Nanobody variants against a bacterial nuclear transport factor 2 family protein

The target is a bacterial nuclear transport factor 2 family protein: MDRREVWETYASAWKAEAVEDKRALFERALDPAAIYTDPLMQTRSWGELEGYMVQFHQQVPGGHFVTTWFHAHHDRSIARWDMRGADGGKLGEGISYGRYAPDGRLLEMTGFFETPGA

The starting binder is a nanobody, numbered sequentially along its chain: EVQLVESGGGLVQPGGSLTLSCAASGFDFELFDTAWYRQAPGKKRELVAGVSQGGGTKYMDSVKGRFTISRDNAKNSVYLQMNSLRAEDTAVYYCAATAVTPGGYVYEYWGQGTLVTVSS

The two are predicted to dock like this:
């Protein structure tokens, strides 16, 4: 799987509604020890990340992320993305860094976006 | 429909006490940080006290030791216990709820306010 395919597999977990669908995507895209970080939260396990994604959908039903630009080299990537609601309307945007394990799975996903009072 | 409804305001003498209540509906209250703000005539709205979704509290300096904020997620409510009231505490008090989502979107809800008057 190339870097873009792994990234999009991971990103689709944010959109998937069922927990078992999120888990299946994690098994394809994430290292078991993957660390997720953004300005609001750090997760250090699949269970923590899954819970954070469930919380995201409680706040933004149908919320998801659309990659608008992607570049990778060696074991890292940068993605620009839009955050969209269920109707496809843009609600936010940001940039994420990805770092990949030797087997191609994501080890780190670090997001950057504007927050109030930053 | 999102609602934050404040109650408990009124006229009180200096040194007295009041409890303000704010009842929330129409959103997942436990996922929000909550706070009380106040605004006196001709002044900017200012943060009085806040309580995060995790239970952490903060207070403006002039109310520390006199006011206590608390929340009850089972009742979708946030409270402000105000003791040792002073004339300068006279203001309209507003309940607010805020959440920031992944992706940086901000939900911010406000109540209509409740008047507290501290006067002899």
């Amino acid at each position: 799987m190339d870097r873009r395919e792994v990234w999009e597999t991971y990103a689709s977990a944010w959109k998937a509604e069922a927990v078992e669908d999120k888990r299946a995507l994690f098994e394809r895209a994430l290292d078991p020890a993957a660390i997720y970080t953004d300005p609001l939260m750090q997760t250090r396990s699949w269970g923590e990340l899954e819970g954070y994604m469930v919380q995201f959908h409680q706040q933004v039903p149908g919320g998801h992320f659309v990659t608008t630009w992607f570049h990778a080299h060696h074991d890292r990537s940068i993605a620009r993305w839009d955050m969209r609601g269920a109707d496809g309307g843009k609600l936010g945007e940001g940039i994420s860094y990805g770092r990949y394990a030797p087997d191609g799975r994501l080890l780190e996903m670090t997001g950057f976006f504007e927050t109030p009072g930053a | 429909e999102v609602q934050l409804v404040e109650s408990g305001g009124g006229l009180v003498q200096p040194g007295g006490s009041l409890t303000l209540s704010c009842a929330a509906s129409g959103f997942d209250f436990e996922l929000f940080d909550t706070a009380w703000y106040r605004q006196a005539p001709g002044k900017k709205r200012e943060l009085v006290a806040g309580v995060s979704q995790g239970g952490g509290t903060k207070y403006m300096d002039s109310v520390k030791g006199r006011f206590t904020i608390s929340r009850d997620n089972a009742k979708n409510s946030v409270y402000l216990q105000m003791n040792s009231l002073r004339a300068e505490d006279t203001a309209v008090y507003y309940c607010a709820a805020t959440a920031v989502t992944p992706g940086g979107y901000v939900y911010e809800y406000w109540g209509q306010g409740t008047l507290v008057t501290v006067s002899s």

Nothing here is measured; all structures and outcomes are computed predictions.

1. Problem: Would mutating binder leucine 31 to tyrosine, in CDR1, compromise the hold on the target? Solution: Yes, the predicted hold weakens. Leu31 rests against Gln55 in a target helix, and with tyrosine the binder cannot be placed reliably. The ring may be too bulky here. The starting design remains the template, the best design so far, on which each variant is built.

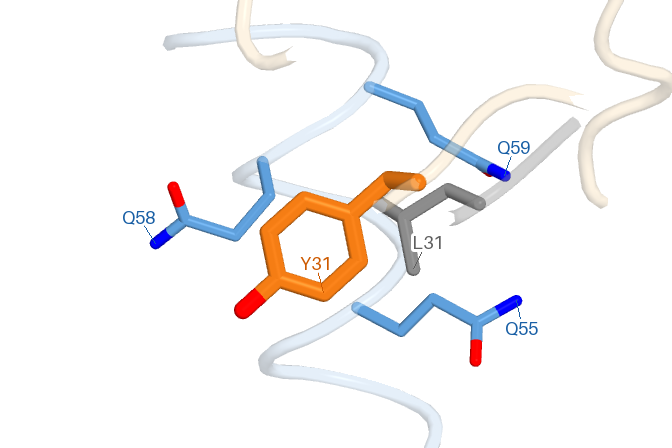
Leucine 31 to tyrosine near target Gln55, Gln58 and Gln59, with the old side chain gray, the new one orange and target residues blue. Dashes in these pictures mark polar contacts in a single prediction; the text goes by what most predictions agree on, which may be fewer bonds.

2. Problem: What is the net effect of mutating binder glycine 103 to alanine, in CDR3? Solution: A large loss in predicted binding. Gly103 only grazes the target around Phe65, Trp81, Met83 and Phe113, and the variant has no dependable pose. Even a methyl group may crowd this spot, so the template keeps glycine.

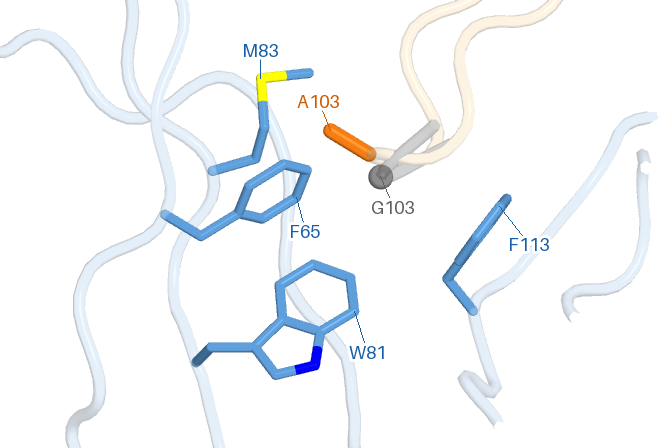
Glycine 103 to alanine, overlaid on the template's pose, with target Phe65, Trp81, Met83 and Phe113.

3. Problem: Does the binder attach better after mutating its threonine 101 to valine, in CDR3? Solution: Yes, it is predicted to, and this variant becomes the template. Both residues lie against target Gln59 and Val60, but valine replaces a hydroxyl with a methyl, which probably suits the nonpolar Val60. Binder Gly103 gains a backbone-to-backbone hydrogen bond with target Glu93, binder Leu31 reaches target Gln59, and binder Pro102 trades target Trp14 for Phe65.

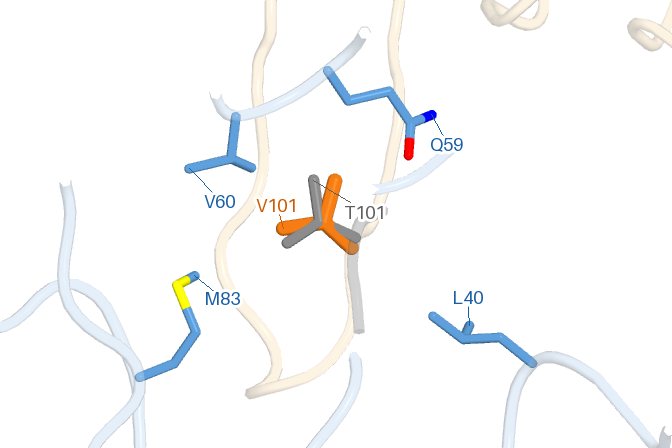
Threonine 101 to valine, with target Leu40, Gln59, Val60 and Met83.

4. Problem: Should mutating binder glycine 104 to serine, in CDR3, be avoided? Solution: Yes, predicted binding drops, and the template stands. Gly104 skims target loop residues Phe113, Glu114 and Pro116. Serine leans on Glu114 and hydrogen-bonds to its backbone, and further contacts appear elsewhere. These gains do not explain the drop; perhaps the binder's loop needs glycine's backbone freedom.

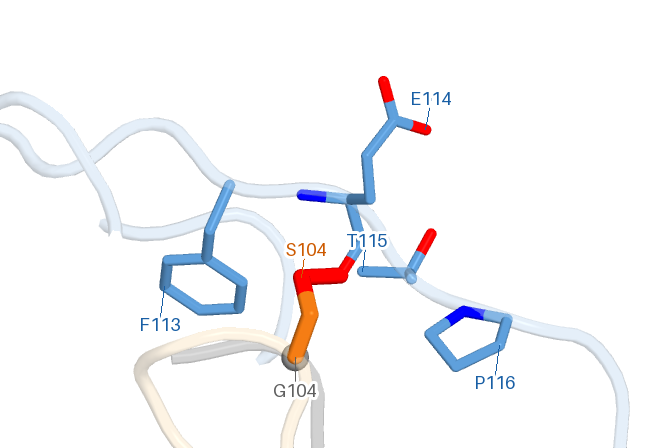
Glycine 104 to serine, with target Phe113, Glu114, Thr115 and Pro116.

5. Problem: Would mutating binder glycine 104 to arginine and valine 106 to tryptophan loosen the hold? Solution: Yes, the predicted hold is far weaker, and neither mutation is kept. In the template, both CDR3 residues lie by target Pro116, whereas the variant finds no trustworthy placement. The large side chains may not fit beside that target loop, though their effects cannot be separated.

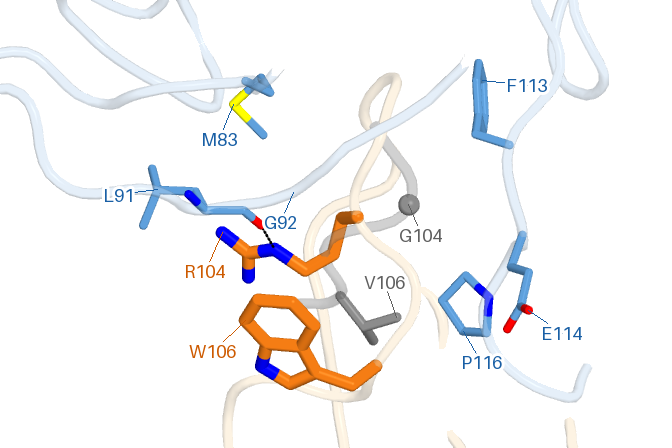
Glycine 104 to arginine and valine 106 to tryptophan, with target Met83, Leu91, Phe113, Glu114 and Pro116.

6. Problem: What is the net effect of mutating binder glycine 104 to valine and tyrosine 105 to phenylalanine? Solution: A large predicted loss, leaving the template unchanged. Tyr105 normally sits against Leu91 on a target strand, but this variant's pose is too uncertain to interpret. Losing Gly104 is a plausible cause, given the serine result, although the missing tyrosine hydroxyl could contribute.

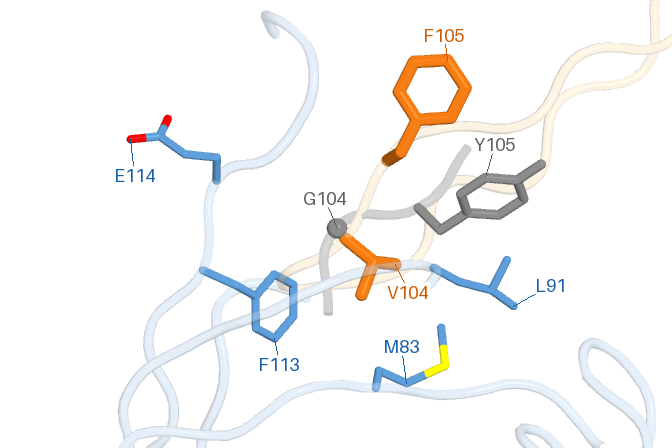
Glycine 104 to valine and tyrosine 105 to phenylalanine, overlaid on the template's pose, with target Met83, Leu91, Phe113 and Glu114.

7. Problem: Could you say whether the binder attaches better after mutating its tyrosine 107 to methionine, in CDR3? Solution: Yes, modelled attachment improves, making this the template. Methionine keeps tyrosine's contact with target Val60, while binder Phe32 and Ala99 now meet target Gln59, and binder Val101 meets target Phe56. A slimmer, flexible side chain may let its neighbours settle closer to the target helix.

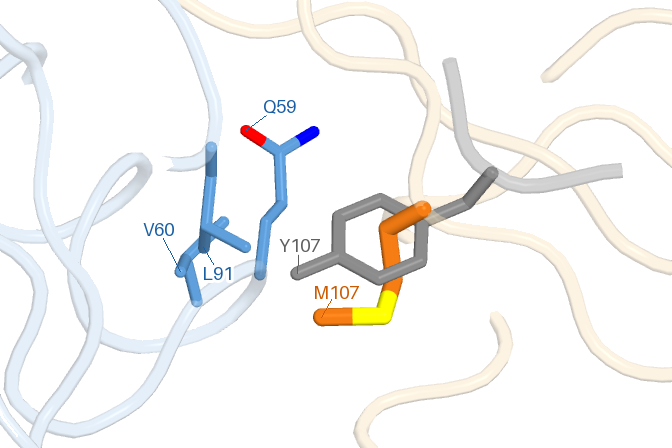
Tyrosine 107 to methionine, with target Gln59, Val60 and Leu91.

8. Problem: On this template, should mutating binder glycine 103 to alanine be avoided? Solution: Yes, predicted binding falls steeply, so glycine stays. Alanine touches target Trp81, Met83 and Gly92 but forfeits the backbone hydrogen bond to Glu93. Binder Ala99, Val101 and Pro102 also lose target Gln59, Phe56 and Trp14, respectively, as though the methyl group lifts the loop from its seat.

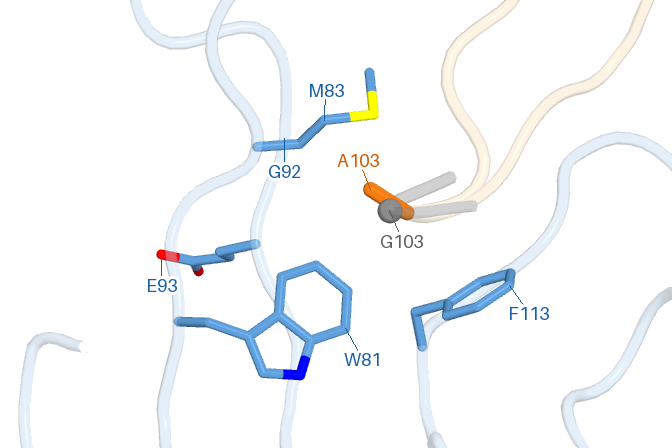
Glycine 103 to alanine, with target Trp81, Met83, Gly92 and Glu93.

9. Problem: Would mutating binder tyrosine 105 to threonine compromise the hold? Solution: Unlikely; the predicted hold is about the same, and the template retains tyrosine. The ring covers target Met83 and Leu91, whereas threonine gives up Met83, stays against Leu91 and hydrogen-bonds to its backbone. Elsewhere, hydrogen bonds form to target Gln58 and Gln59 while some packing disappears, so gains and losses may cancel.

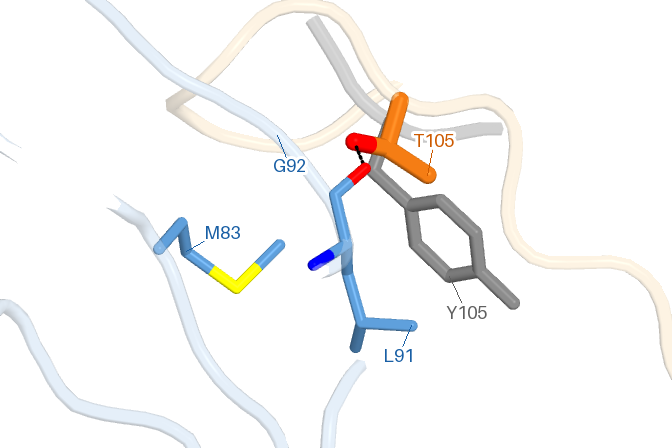
Tyrosine 105 to threonine, with target Met83, Leu91 and Gly92.

10. Problem: What is the net effect of mutating binder aspartate 28 to threonine, in CDR1, and valine 100 to methionine, in CDR3? Solution: A gain in predicted binding, and both enter the template. Thr28 touches target Gln58, as aspartate does. Met100 keeps valine's contacts with target Leu40 and Pro116 and adds Thr115, while binder Val106 leaves target Pro116. Methionine's reach or the removal of a charge could help, but neither mutation is tested alone.

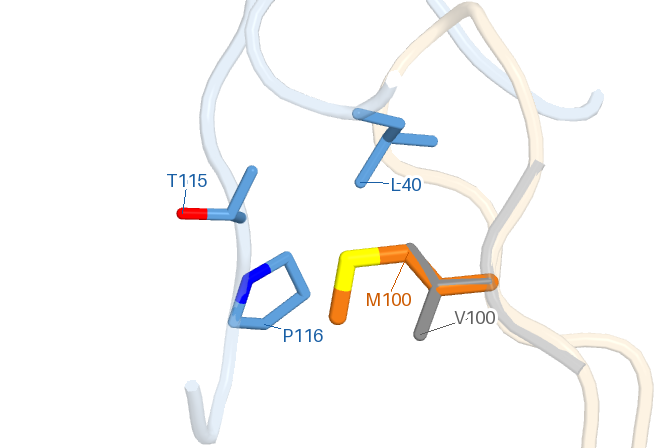
Valine 100 to methionine, with target Leu40, Thr115 and Pro116.

11. Problem: Does the binder attach better after mutating its glycine 103 to threonine? Solution: No, it is predicted to attach far less well, and the template stands. Glycine bonds to the backbone of target Glu93, while threonine yields no reliable pose. A branched side chain probably has too little room here.

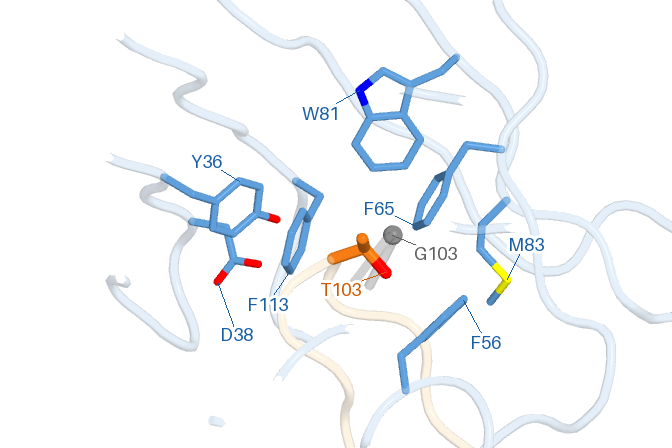
Glycine 103 to threonine, overlaid on the template's pose, with target Phe56, Phe65, Trp81, Met83 and Phe113.

12. Problem: Should mutating binder glycine 103 to isoleucine be avoided? Solution: Yes, computed binding drops sharply, and the mutation is set aside. In place of glycine's pairing with target Glu93, no credible arrangement emerges. Isoleucine is nonpolar, like much of the nearby target surface, which suggests that size or backbone shape matters more than polarity.

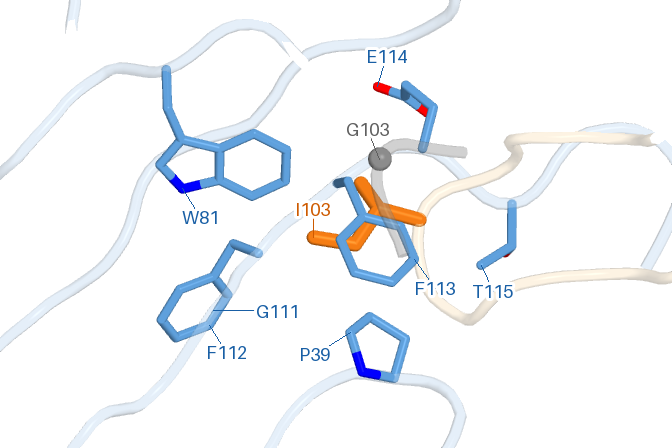
Glycine 103 to isoleucine, overlaid on the template's pose, with target Pro39, Trp81, Phe112 and Phe113.

13. Problem: Would mutating binder proline 102 to alanine, in CDR3, loosen the hold? Solution: Yes, a weaker hold is expected, so proline stays. Its ring nestles among target Trp14, Tyr52, Phe56, Phe65 and Phe113, and alanine misses Phe65 and Phe113. Binder Val101 gains target Met83, but binder Gly103 loses its bond to target Glu93. Proline probably both fills this aromatic pocket and shapes the loop.

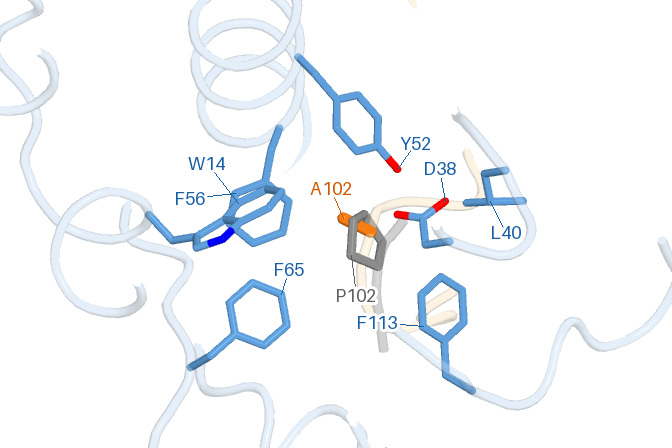
Proline 102 to alanine, with target Trp14, Tyr52, Phe56, Phe65 and Phe113.

14. Problem: With Thr28 and Met100 now in the binder, what is the net effect of mutating its glycine 103 to alanine? Solution: A predicted loss, and the template is unchanged. Alanine again exchanges the hydrogen bond to target Glu93 for contact with Trp81, Met83 and Gly92. Binder Val101 loses target Phe56, and binder Pro102 loses target Trp14 and Tyr52, again suggesting a displaced loop.

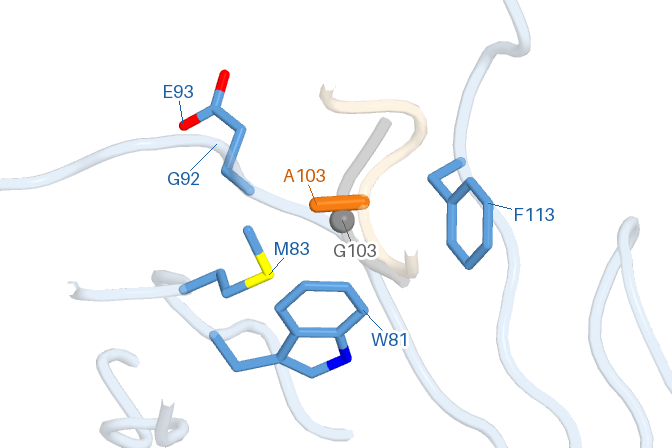
Glycine 103 to alanine, with target Trp81, Met83, Gly92, Glu93 and Phe113.

15. Problem: Can you say whether the binder attaches better after mutating its alanine 99 to asparagine and tyrosine 105 to leucine, both in CDR3? Solution: No, predicted attachment is far poorer, and neither is kept. Asn99 hydrogen-bonds to target Gln59, which alanine simply touches, and Leu105 retains target Met83 and Leu91. Binder Met107 gains contact with that glutamine, but binder Phe32 leaves it and binder Leu31 loses its backbone hydrogen bond to it. Binder Pro102 also loses target Phe113. Asparagine may disturb the fit around the glutamine, though neither mutation is isolated.

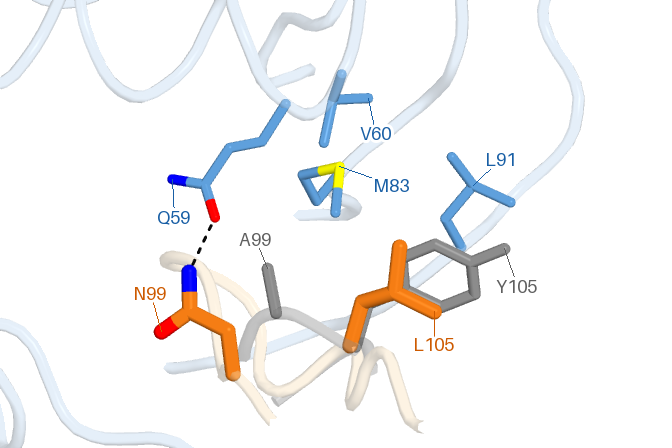
Alanine 99 to asparagine and tyrosine 105 to leucine, with target Gln59, Val60, Met83 and Leu91.

16. Problem: Should mutating binder proline 102 to phenylalanine together with glycine 103 to methionine be avoided? Solution: Yes, predicted binding is much weaker, and the template stands. The binder docks differently: Phe102 lies on target Trp81, Met83, Gly92 and Phe113, abandoning most of proline's aromatic partners. Met103 merely brushes target Leu91, and the bond to target Glu93 is gone. Together, the new residues seem too large for the original fit.

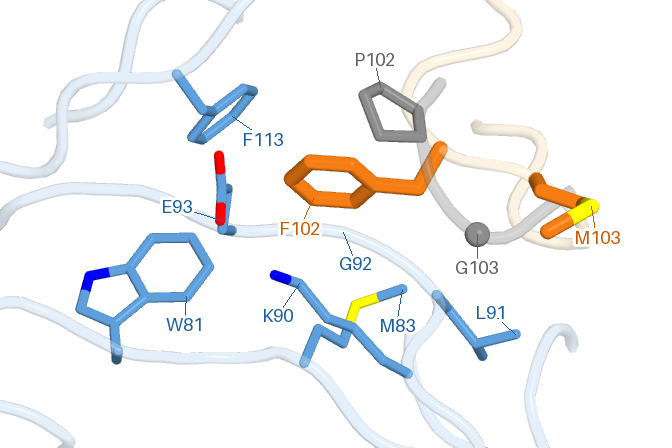
Proline 102 to phenylalanine and glycine 103 to methionine, with the template overlaid on the variant's pose beside target Trp81, Met83, Leu91, Gly92 and Phe113.

The best design is variant 10: EVQLVESGGGLVQPGGSLTLSCAASGFTFELFDTAWYRQAPGKKRELVAGVSQGGGTKYMDSVKGRFTISRDNAKNSVYLQMNSLRAEDTAVYYCAATAMVPGGYVMEYWGQGTLVTVSS

It carries aspartate 28 to threonine, valine 100 to methionine, threonine 101 to valine and tyrosine 107 to methionine. Its predicted binding is far better than the starting design's, and its interface is modelled with moderate confidence.

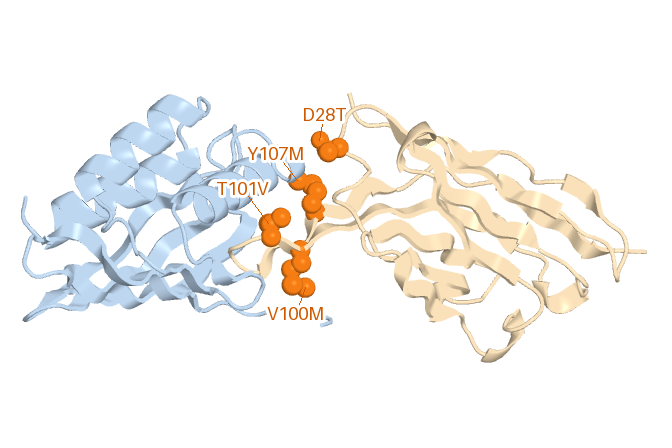
The final complex, with the target pale blue, the binder pale orange and side chains that differ from the start as orange spheres.

What does this target want from a binder? The predictions favor a compact CDR3 tip: Pro102 in the target's aromatic pocket, Gly103 paired with the backbone of target Glu93, and glycine at 104. They favor nonpolar side chains on either side, with binder Val101 against target Phe56, Gln59 and Val60, and binder Met107 against target Val60. Binder Met100, on target Leu40, Thr115 and Pro116, and binder Thr28, on target Gln58, are supported only as a pair. Binder Leu31, Phe32 and Ala99 gather around target Gln59, while binder position 105 accepts tyrosine or threonine against target Leu91.

In the binder, the predictions argue against adding a side chain at 103 or 104, trimming Pro102 to alanine, placing tyrosine at 31, or combining Asn99 with Leu105. An extra hydrogen bond alone does not ensure better predicted binding.